Target, an actinomycete protein containing an insertion element IS150 InsJ-like helix-turn-helix domain: MGGVVDQQGLVEYRYRAVCEVLGGSPIGEVALRYGTTRQSLDSWRARFKQEGMDGLADRSRRPHSSPSMHVVR

Starting design, an 88-residue minibinder: PPPELSRELDRLLAEAWEIVKGPAEGYLRKRGASFTDEDVRAVKRRAKREAIRRGMSLAEARRFFVAALFRDLVRRAMAKHRRAQGLQ

Computed backbone of the complex, before any changes:
């Protein structure tokens, strides 16, 4: 069942940040306001352009095959 | 609204649509859904009305349009898709 707030909140947070950048806000300013890096935000923007909202989810869909702990903190 | 403001908002909507179209098409295609030109016109008109109602600056409207067009278009297309499948 994982952390619902983490997954849903992360996608919504990334969506808001990406849309601000796509709408013309300077990427460095958006990254600072959202508490992230320009590198991460640029990556999310690229994935959004290719996959829409699907690109903003964590790639944790492929967890370790034999996990002793796979919950992201 | 003044004709000049209306033309500027239409220009921003066209720019936002060029950004949103690809991601929206990809997202919906994976789910077997689609949208029509009428859907696009409807979400554009709704976004424009909201920007005018809220008195957005052009910078605010530009950001708002990107988010609103993607979200609203996907929502409309998915609602129609679910109805066509007889599930919702």
């Amino acid at each position: 069942m994982g952390g619902v707030v983490d997954q849903q909140g992360l996608v919504e947070y990334r969506y808001r940040a990406v849309c601000e950048v796509l709408g013309g806000s300077p990427i460095g300013e958006v990254a600072l306001r959202y508490g992230t890096t320009r590198q991460s935000l640029d990556s999310w923007r690229a994935r959004f352009k290719q996959e829409g909202m699907d690109g903003l989810a964590d790639r944790s869909r492929r967890p370790h095959s034999s996990p002793s702990m796979h919950v992201v903190r | 609204p003044p004709p000049e403001l209306s033309r500027e908002l239409d220009r921003l909507l066209a720019e936002a649509w060029e950004i949103v179209k690809g991601p929206a098409e990809g997202y919906l295609r994976k789910r077997g859904a689609s949208f029509t030109d009428e859907d696009v016109r409807a979400v554009k008109r709704r976004a424009k009305r909201e920007a005018i109602r809220r008195g957005m600056s052009l910078a605010e409207a530009r950001r708002f349009f990107v988010a609103a067009l993607f979200r609203d278009l996907v929502r409309r297309a998915m609602a129609k898709h679910r109805r066509a499948q007889g599930l919702q």

The site lay across two helical stretches of the target, Tyr15 to Gly23 and Phe48 to Asp54. Target residues Tyr15, Cys19, Leu22, Phe48 and Met53 offered a largely nonpolar surface, with acidic Glu20 and Asp54 nearby, and the binder met it with its first and third helices. All structures and effects on binding described here were predicted by computation, and none was measured.

## Mutant 1

The binder's first helix received glutamine in place of Pro23 and histidine in place of Lys30. The proline had rested against target Phe48 and Lys49, and the lysine had formed a salt bridge with target Asp54. Predicted binding was reduced relative to the starting design. No reliable pose emerged, and either replacement could have been responsible.

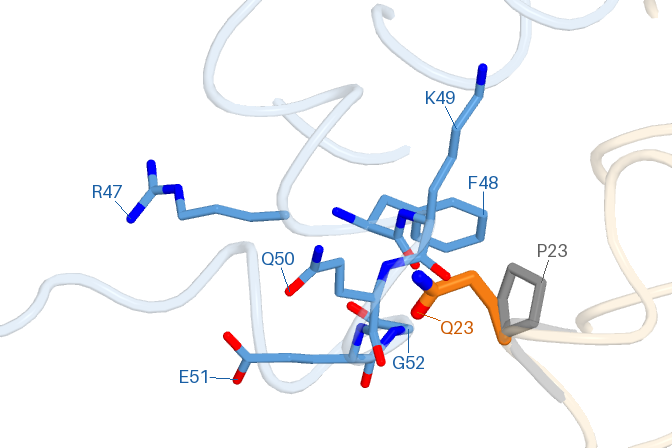
Glutamine (orange) in place of binder Pro23 (gray), overlaid on the earlier pose beside target Phe48 and Lys49 (blue). The close-ups each come from a single predicted structure, whose polar contacts are dashed; the discussion ignores those that don't recur across predictions.

## Mutant 2

This mutant had histidine in place of Phe70, a third-helix binder residue that had touched target Tyr15, Phe48, Gly52 and Met53. It was predicted to bind worse than the start. Its placement was uncertain, but a smaller, more polar ring may have suited this patch less well in the starting arrangement.

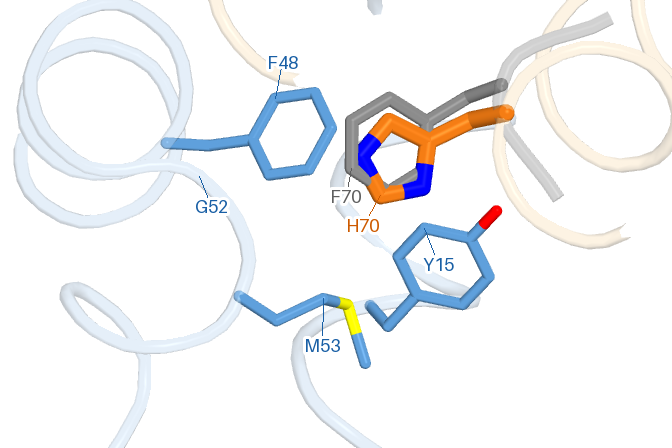
Histidine in place of binder Phe70, with target Tyr15, Phe48, Gly52 and Met53.

## Mutant 3

The binder carried leucine in place of Ile19, which had contacted target Leu22, and tryptophan in place of Pro23, next to target Phe48 and Lys49. The predicted effect was negative. The complex could not be modelled with confidence; tryptophan may have been too bulky, although the leucine was not tested separately.

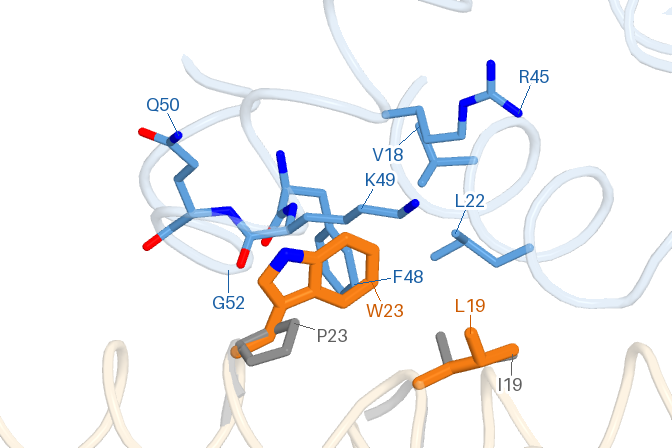
Leucine and tryptophan in place of binder Ile19 and Pro23, overlaid on the earlier pose near target Leu22, Phe48 and Lys49.

## Mutant 4

Asparagine in place of Arg62 was paired with valine in place of Arg71. Binder Arg62 had lain against target Gly23, while binder Arg71 had only grazed target Tyr15. The pair was predicted to diminish binding. With no dependable structure, the cost could not be traced to either arginine.

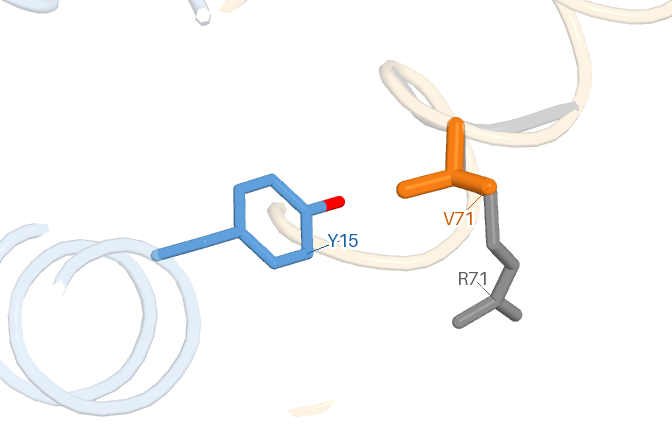
Valine in place of binder Arg71, superimposed on the earlier pose beside target Tyr15.

## Mutant 5

Here the binder had proline in place of Arg31, a salt-bridge partner of target Asp54, and glutamate in place of Arg63, which had touched target Glu20 and Gly23. It was predicted to bind worse, and its pose was unresolved. Proline may have disturbed the helix, and glutamate may have been repelled by target Glu20.

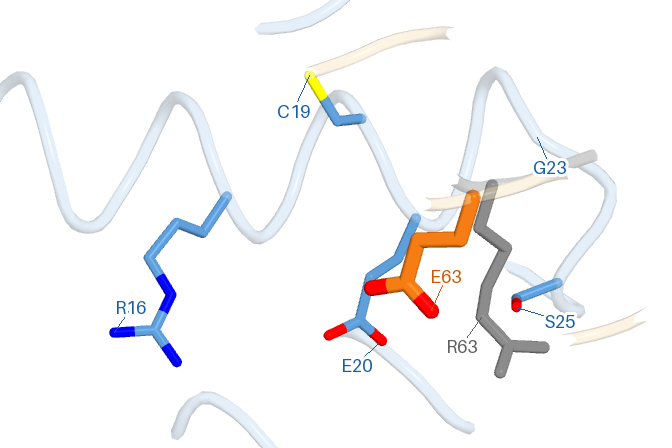
Glutamate in place of binder Arg63, with target Arg16, Cys19, Glu20 and Gly23.

## Mutant 6

The replacements were threonine in place of Arg62 and valine in place of Ala67. The binder's arginine had contacted target Gly23; its alanine had touched target Tyr15 and Cys19, with a backbone hydrogen bond to the tyrosine. Predicted binding was reduced. No trustworthy contacts were available, but both new residues are beta-branched and may have been poorly accommodated in the helix.

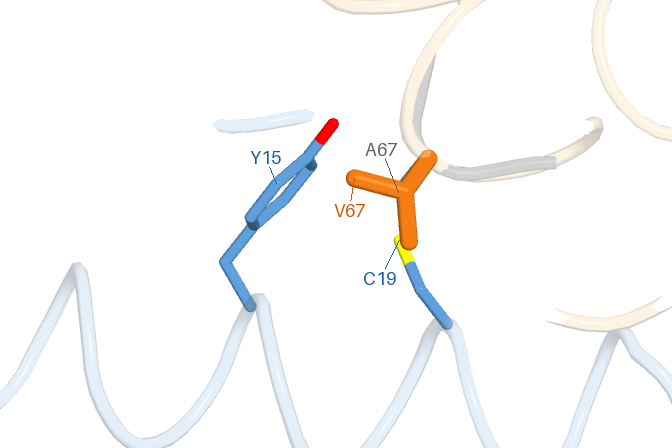
Valine in place of binder Ala67, overlaid on the earlier pose with target Tyr15 and Cys19.

## Mutant 7

The binder took serine in place of Pro23, beside target Phe48 and Lys49, and leucine in place of Arg63, beside target Glu20 and Gly23. The predicted effect was negative. The binder could not be placed reliably, so weaker nonpolar packing by serine remained only a possible cause.

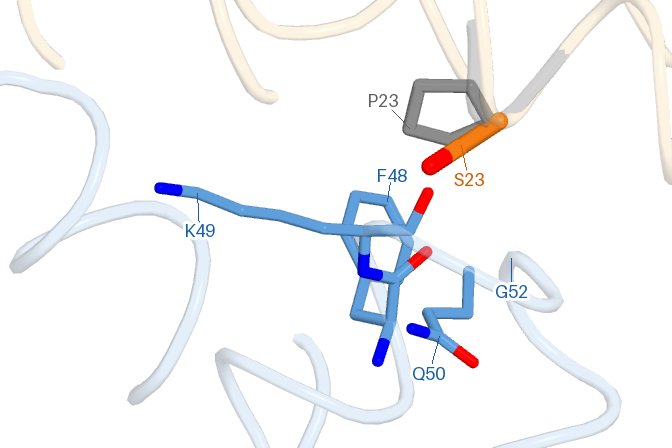
Serine in place of binder Pro23, superimposed on the earlier pose near target Phe48 and Lys49.

## Mutant 8

Tyrosine in place of Pro23 and isoleucine in place of Phe70 altered two binder residues that had both touched target Phe48 and its neighbours. Together they were predicted to diminish binding. The geometry was uncertain; crowding by the tyrosine and loss of the flat phenyl ring were both plausible reasons.

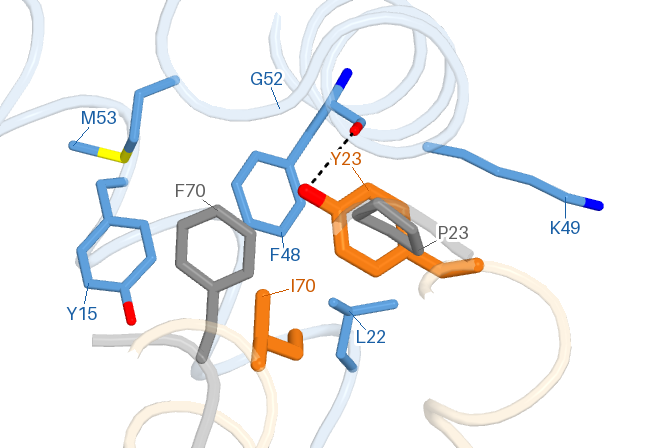
Tyrosine and isoleucine in place of binder Pro23 and Phe70, with target Tyr15, Phe48, Lys49 and Met53.

## Mutant 9

This mutant combined valine in place of Gly26 with glutamate in place of Ala67. The binder's glycine had made no steady target contact, and its alanine had sat against target Tyr15 and Cys19. Predicted binding was greatly improved, and both replacements were carried forward in the best design so far.

Binder Val26 reached target Glu51, and binder Tyr27 added a contact with target Gly52. Binder Glu67 kept the alanine's contacts, including the backbone hydrogen bond. Added packing and the removal of a flexible glycine from a helix may have helped, but neither replacement was isolated.

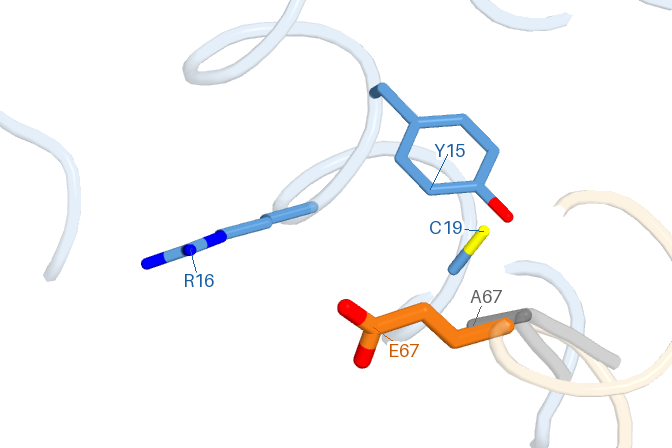
Glutamate in place of binder Ala67, with target Tyr15, Arg16 and Cys19.

## Mutant 10

The binder received tyrosine in place of Glu67 and phenylalanine in place of Arg71. Both old residues had touched target Tyr15 and made backbone hydrogen bonds to it, and the glutamate had also met target Cys19. The mutant was predicted to bind far worse than the best design so far. Those contacts all persisted and so did not explain the loss, though the removed charges may have complemented target Glu12 and Arg16.

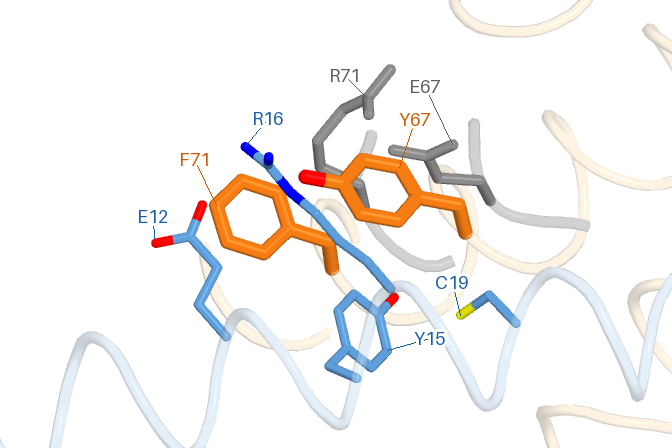
Tyrosine and phenylalanine in place of binder Glu67 and Arg71, with target Glu12, Tyr15, Arg16 and Cys19.

## Mutant 11

The sole replacement was tyrosine in place of Arg62, a binder residue lying against target Gly23. Predicted binding was reduced. The tyrosine kept that contact and binder Val26 gained one with target Gln50, leaving no evident structural reason for the decline.

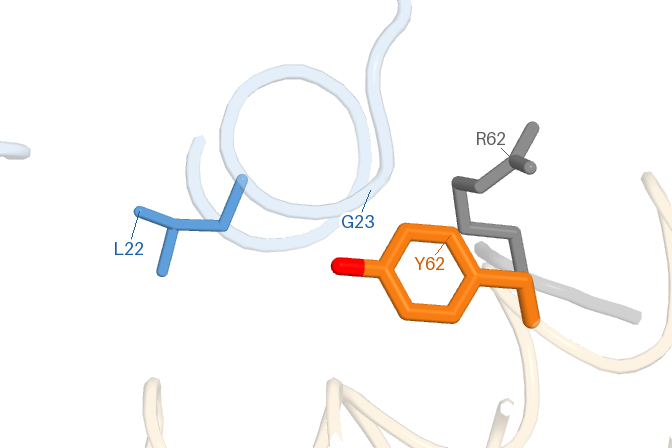
Tyrosine in place of binder Arg62, with target Leu22 and Gly23.

## Mutant 12

Isoleucine in place of Tyr27 changed a binder residue that had spanned target Gly52, Met53 and Asp54. The predicted effect was strongly negative. No convincing pose was obtained, but a shorter, branched side chain probably could not cover the same surface as the ring.

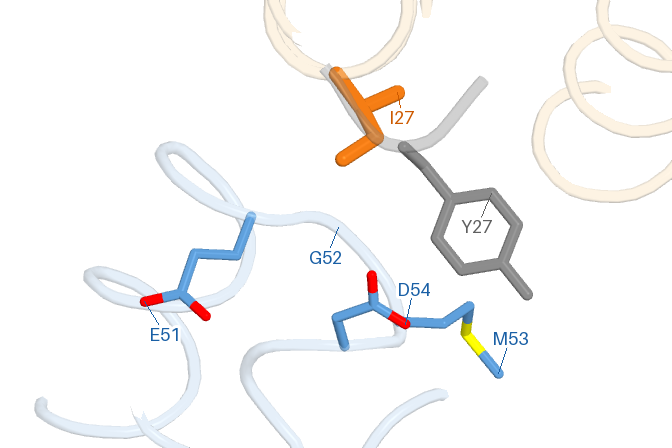
Isoleucine in place of binder Tyr27, with target Glu51, Gly52, Met53 and Asp54.

## Mutant 13

The binder had isoleucine in place of Val66, which had nestled against target Cys19 and Leu22. This was predicted to diminish binding. Isoleucine retained both contacts, but binder Arg63 lost touch with target Gly23, suggesting that the extra carbon disturbed a close fit.

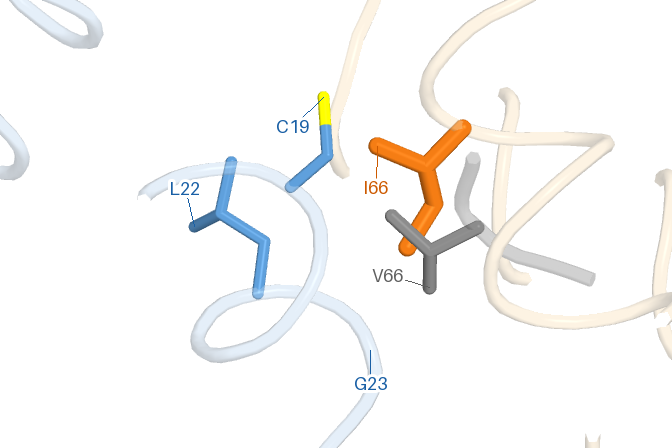
Isoleucine in place of binder Val66, with target Cys19, Leu22 and Gly23.

## Mutant 14

Asparagine in place of Pro23 accompanied arginine in place of Phe70. The binder's proline had touched target Phe48 and Lys49, and its phenylalanine target Tyr15, Phe48, Gly52 and Met53. Predicted binding was sharply reduced. The pose was unreliable, but placing a charge in that nonpolar patch was probably costly, and the asparagine may have contributed.

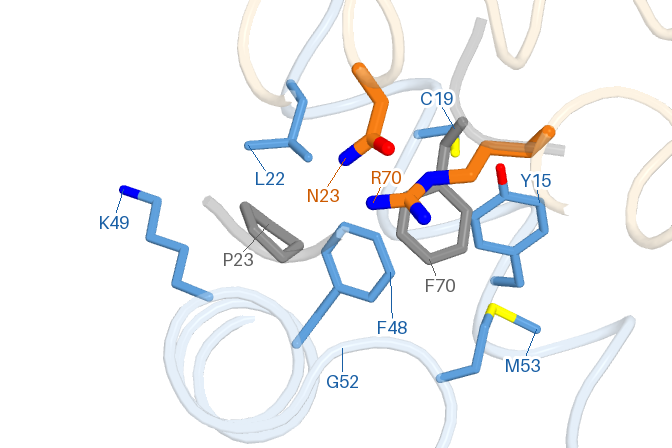
Asparagine and arginine in place of binder Pro23 and Phe70, with target Tyr15, Phe48, Lys49 and Met53.

## Mutant 15

The binder carried tyrosine in place of Arg31, which had formed a salt bridge with target Asp54, and histidine in place of Phe70, amid target Tyr15, Phe48, Gly52 and Met53. The pair was predicted to boost binding, and this mutant became the best design so far.

Binder Tyr31 lay against target Asp54 and hydrogen-bonded to it. Binder His70 hydrogen-bonded to target Tyr15 and kept the phenylalanine's contacts except target Gly52. The pose shifted, and binder Arg62 gained a hydrogen bond to the backbone of target Gly23, while binder Pro23, Tyr27 and Arg63 parted from target Lys49, Gly52 and Gly23, respectively. Since the same histidine was unfavorable in mutant 2, its value probably depended on the other replacements, perhaps through a pose that satisfied its polar ring.

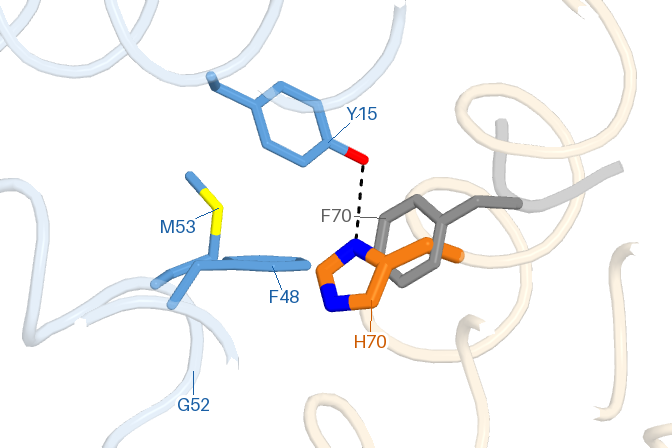
Histidine in place of binder Phe70, with target Tyr15, Phe48, Gly52 and Met53.

## Mutant 16

This mutant had tyrosine in place of Arg62 and glutamine in place of His70. These binder residues had hydrogen-bonded to the target's Gly23 backbone and Tyr15, respectively. It was predicted to bind far worse, with no well-defined pose. The tyrosine had already been unfavorable alone, and losing the ring at binder position 70 may have added to the cost.

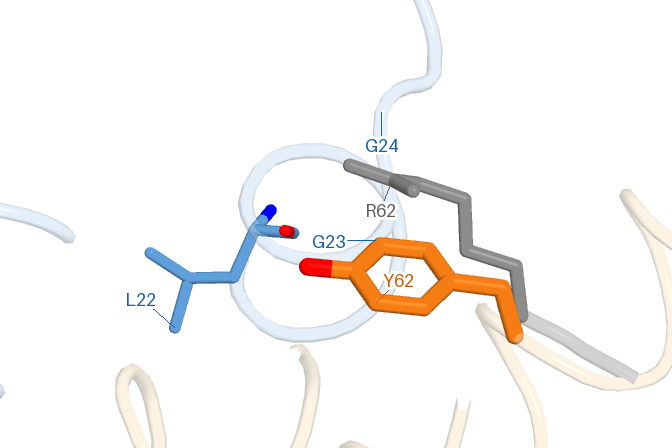
Tyrosine in place of binder Arg62, overlaid on the earlier pose near target Leu22, Gly23 and Gly24.

## Mutant 17

Glutamate in place of Arg62 changed only the binder residue that had touched target Gly23 and bonded to its backbone. The predicted effect was large and negative. Contacts could not be assigned, but glutamate cannot donate a hydrogen bond to a backbone carbonyl, and the reversed charge may also have mattered.

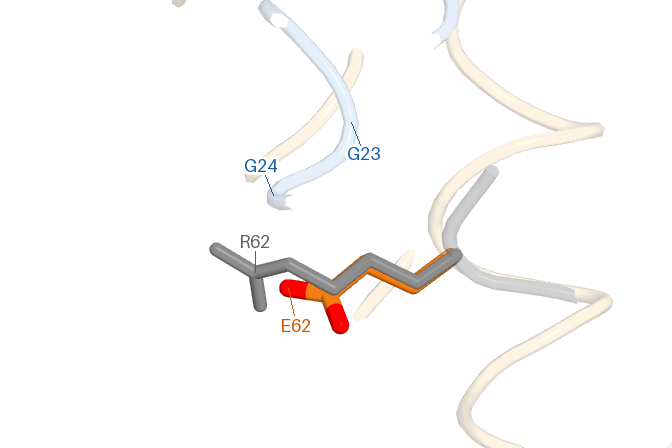
Glutamate in place of binder Arg62, superimposed on the earlier pose near target Gly23 and Gly24.

## Mutant 18

Late in its third helix, the binder took methionine in place of Arg82, which had only brushed target Arg73. Predicted binding was improved, and the replacement was kept in the best design so far.

The methionine made no steady target contact. Binder Val66 gained a contact with target Gly23, while binder Arg62 and Glu67 lost their hydrogen bonds to target Gly23 and Tyr15. These changes did not clearly explain the gain; relief of repulsion between binder Arg82 and target Arg73 was one possibility.

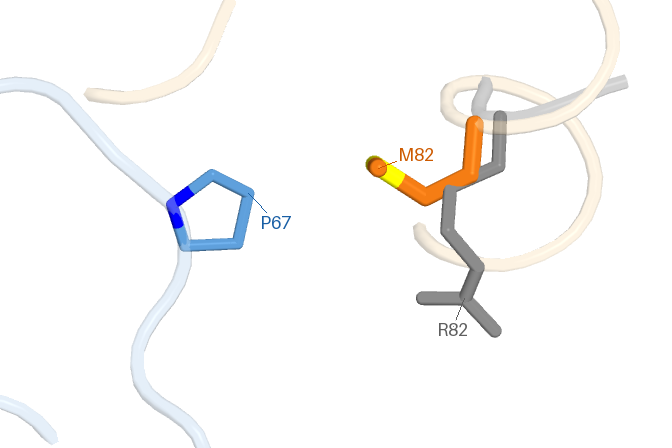
Methionine in place of binder Arg82, with the old binder overlaid on the new pose and target Pro67 shown.

## Mutant 19

Arginine in place of Tyr31 restored the binder's starting residue. The tyrosine had by now touched target Asp54, Ser65, Ser66 and Pro67, hydrogen-bonding to the aspartate and the Ser66 backbone. Predicted binding was essentially unchanged, and the tyrosine was retained.

The arginine formed a salt bridge with target Asp54, which may have offset the lost loop contacts. Binder Arg62 also gained contact with target Gly23, and binder Met78 lost contact with target Pro67. The tie hinted that histidine contributed to the gain in mutant 15, although the background differed.

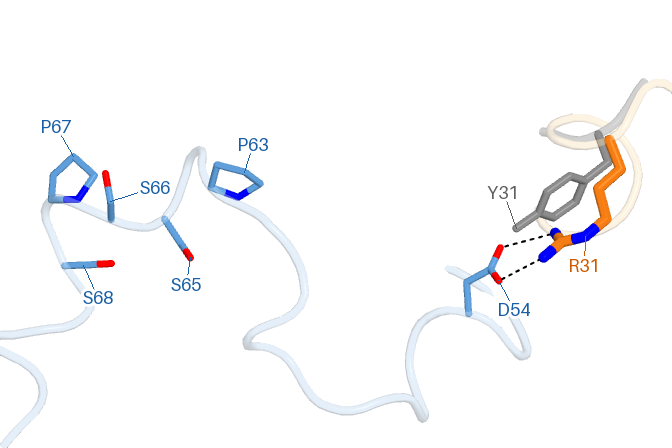
Arginine in place of binder Tyr31, with target Asp54, Ser65, Ser66 and Pro67.

## The best design and the target's preferences

Mutant 18 was the best overall and was predicted to bind far better than the start. It differed from that binder by Val26, Tyr31, Glu67, His70 and Met82.

Final sequence: PPPELSRELDRLLAEAWEIVKGPAEVYLRKYGASFTDEDVRAVKRRAKREAIRRGMSLAEARRFFVEALHRDLVRRAMAKHMRAQGLQ

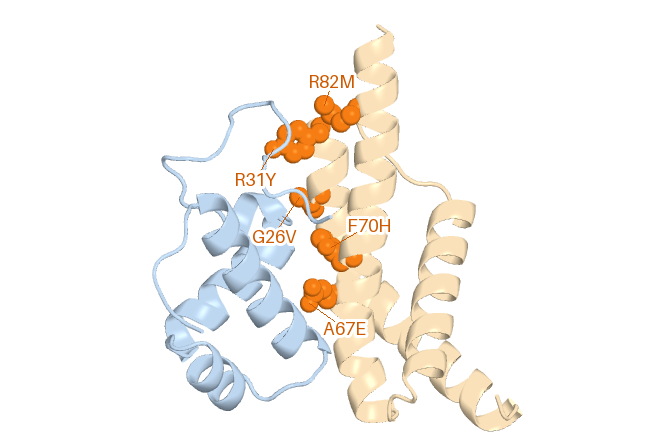
The final complex, with the target pale blue, the binder pale orange and the side chains that differ from the start as orange spheres.

On the binder's first helix, the predictions favored an aromatic Tyr27 over target Met53 and Asp54, and either tyrosine or arginine at position 31 as a partner for that aspartate. Binder Lys30 formed a salt bridge to the same residue, and compact, nonpolar Ile19, Pro23 and Val26 met target Leu22, Phe48 and Glu51. These four binder positions were varied only in pairs, so their individual needs were less certain.

On the binder's third helix, the predictions favored a small nonpolar Val66 against target Cys19 and Leu22, and arginine at position 62, although it had no steady contact in the final model. Binder position 70 was best served by a flat ring among target Tyr15, Phe48 and Met53, with histidine favored only in a background where it hydrogen-bonded to the tyrosine. Charged binder Glu67 and Arg71 were preferred to an aromatic pair. The arginine formed a salt bridge with target Glu12, though each also lay near a like charge. Binder Val74 and Met78 extended the interface to target loop residues Val71 and Pro67 but were never varied, and methionine was preferred to arginine at binder position 82.

The predictions argued against removing the binder's ring at position 27, enlarging Val66 or making position 62 acidic. Every mutant that replaced binder Pro23 or put a nonaromatic residue at position 70 was also predicted to bind worse, though each carried a second replacement.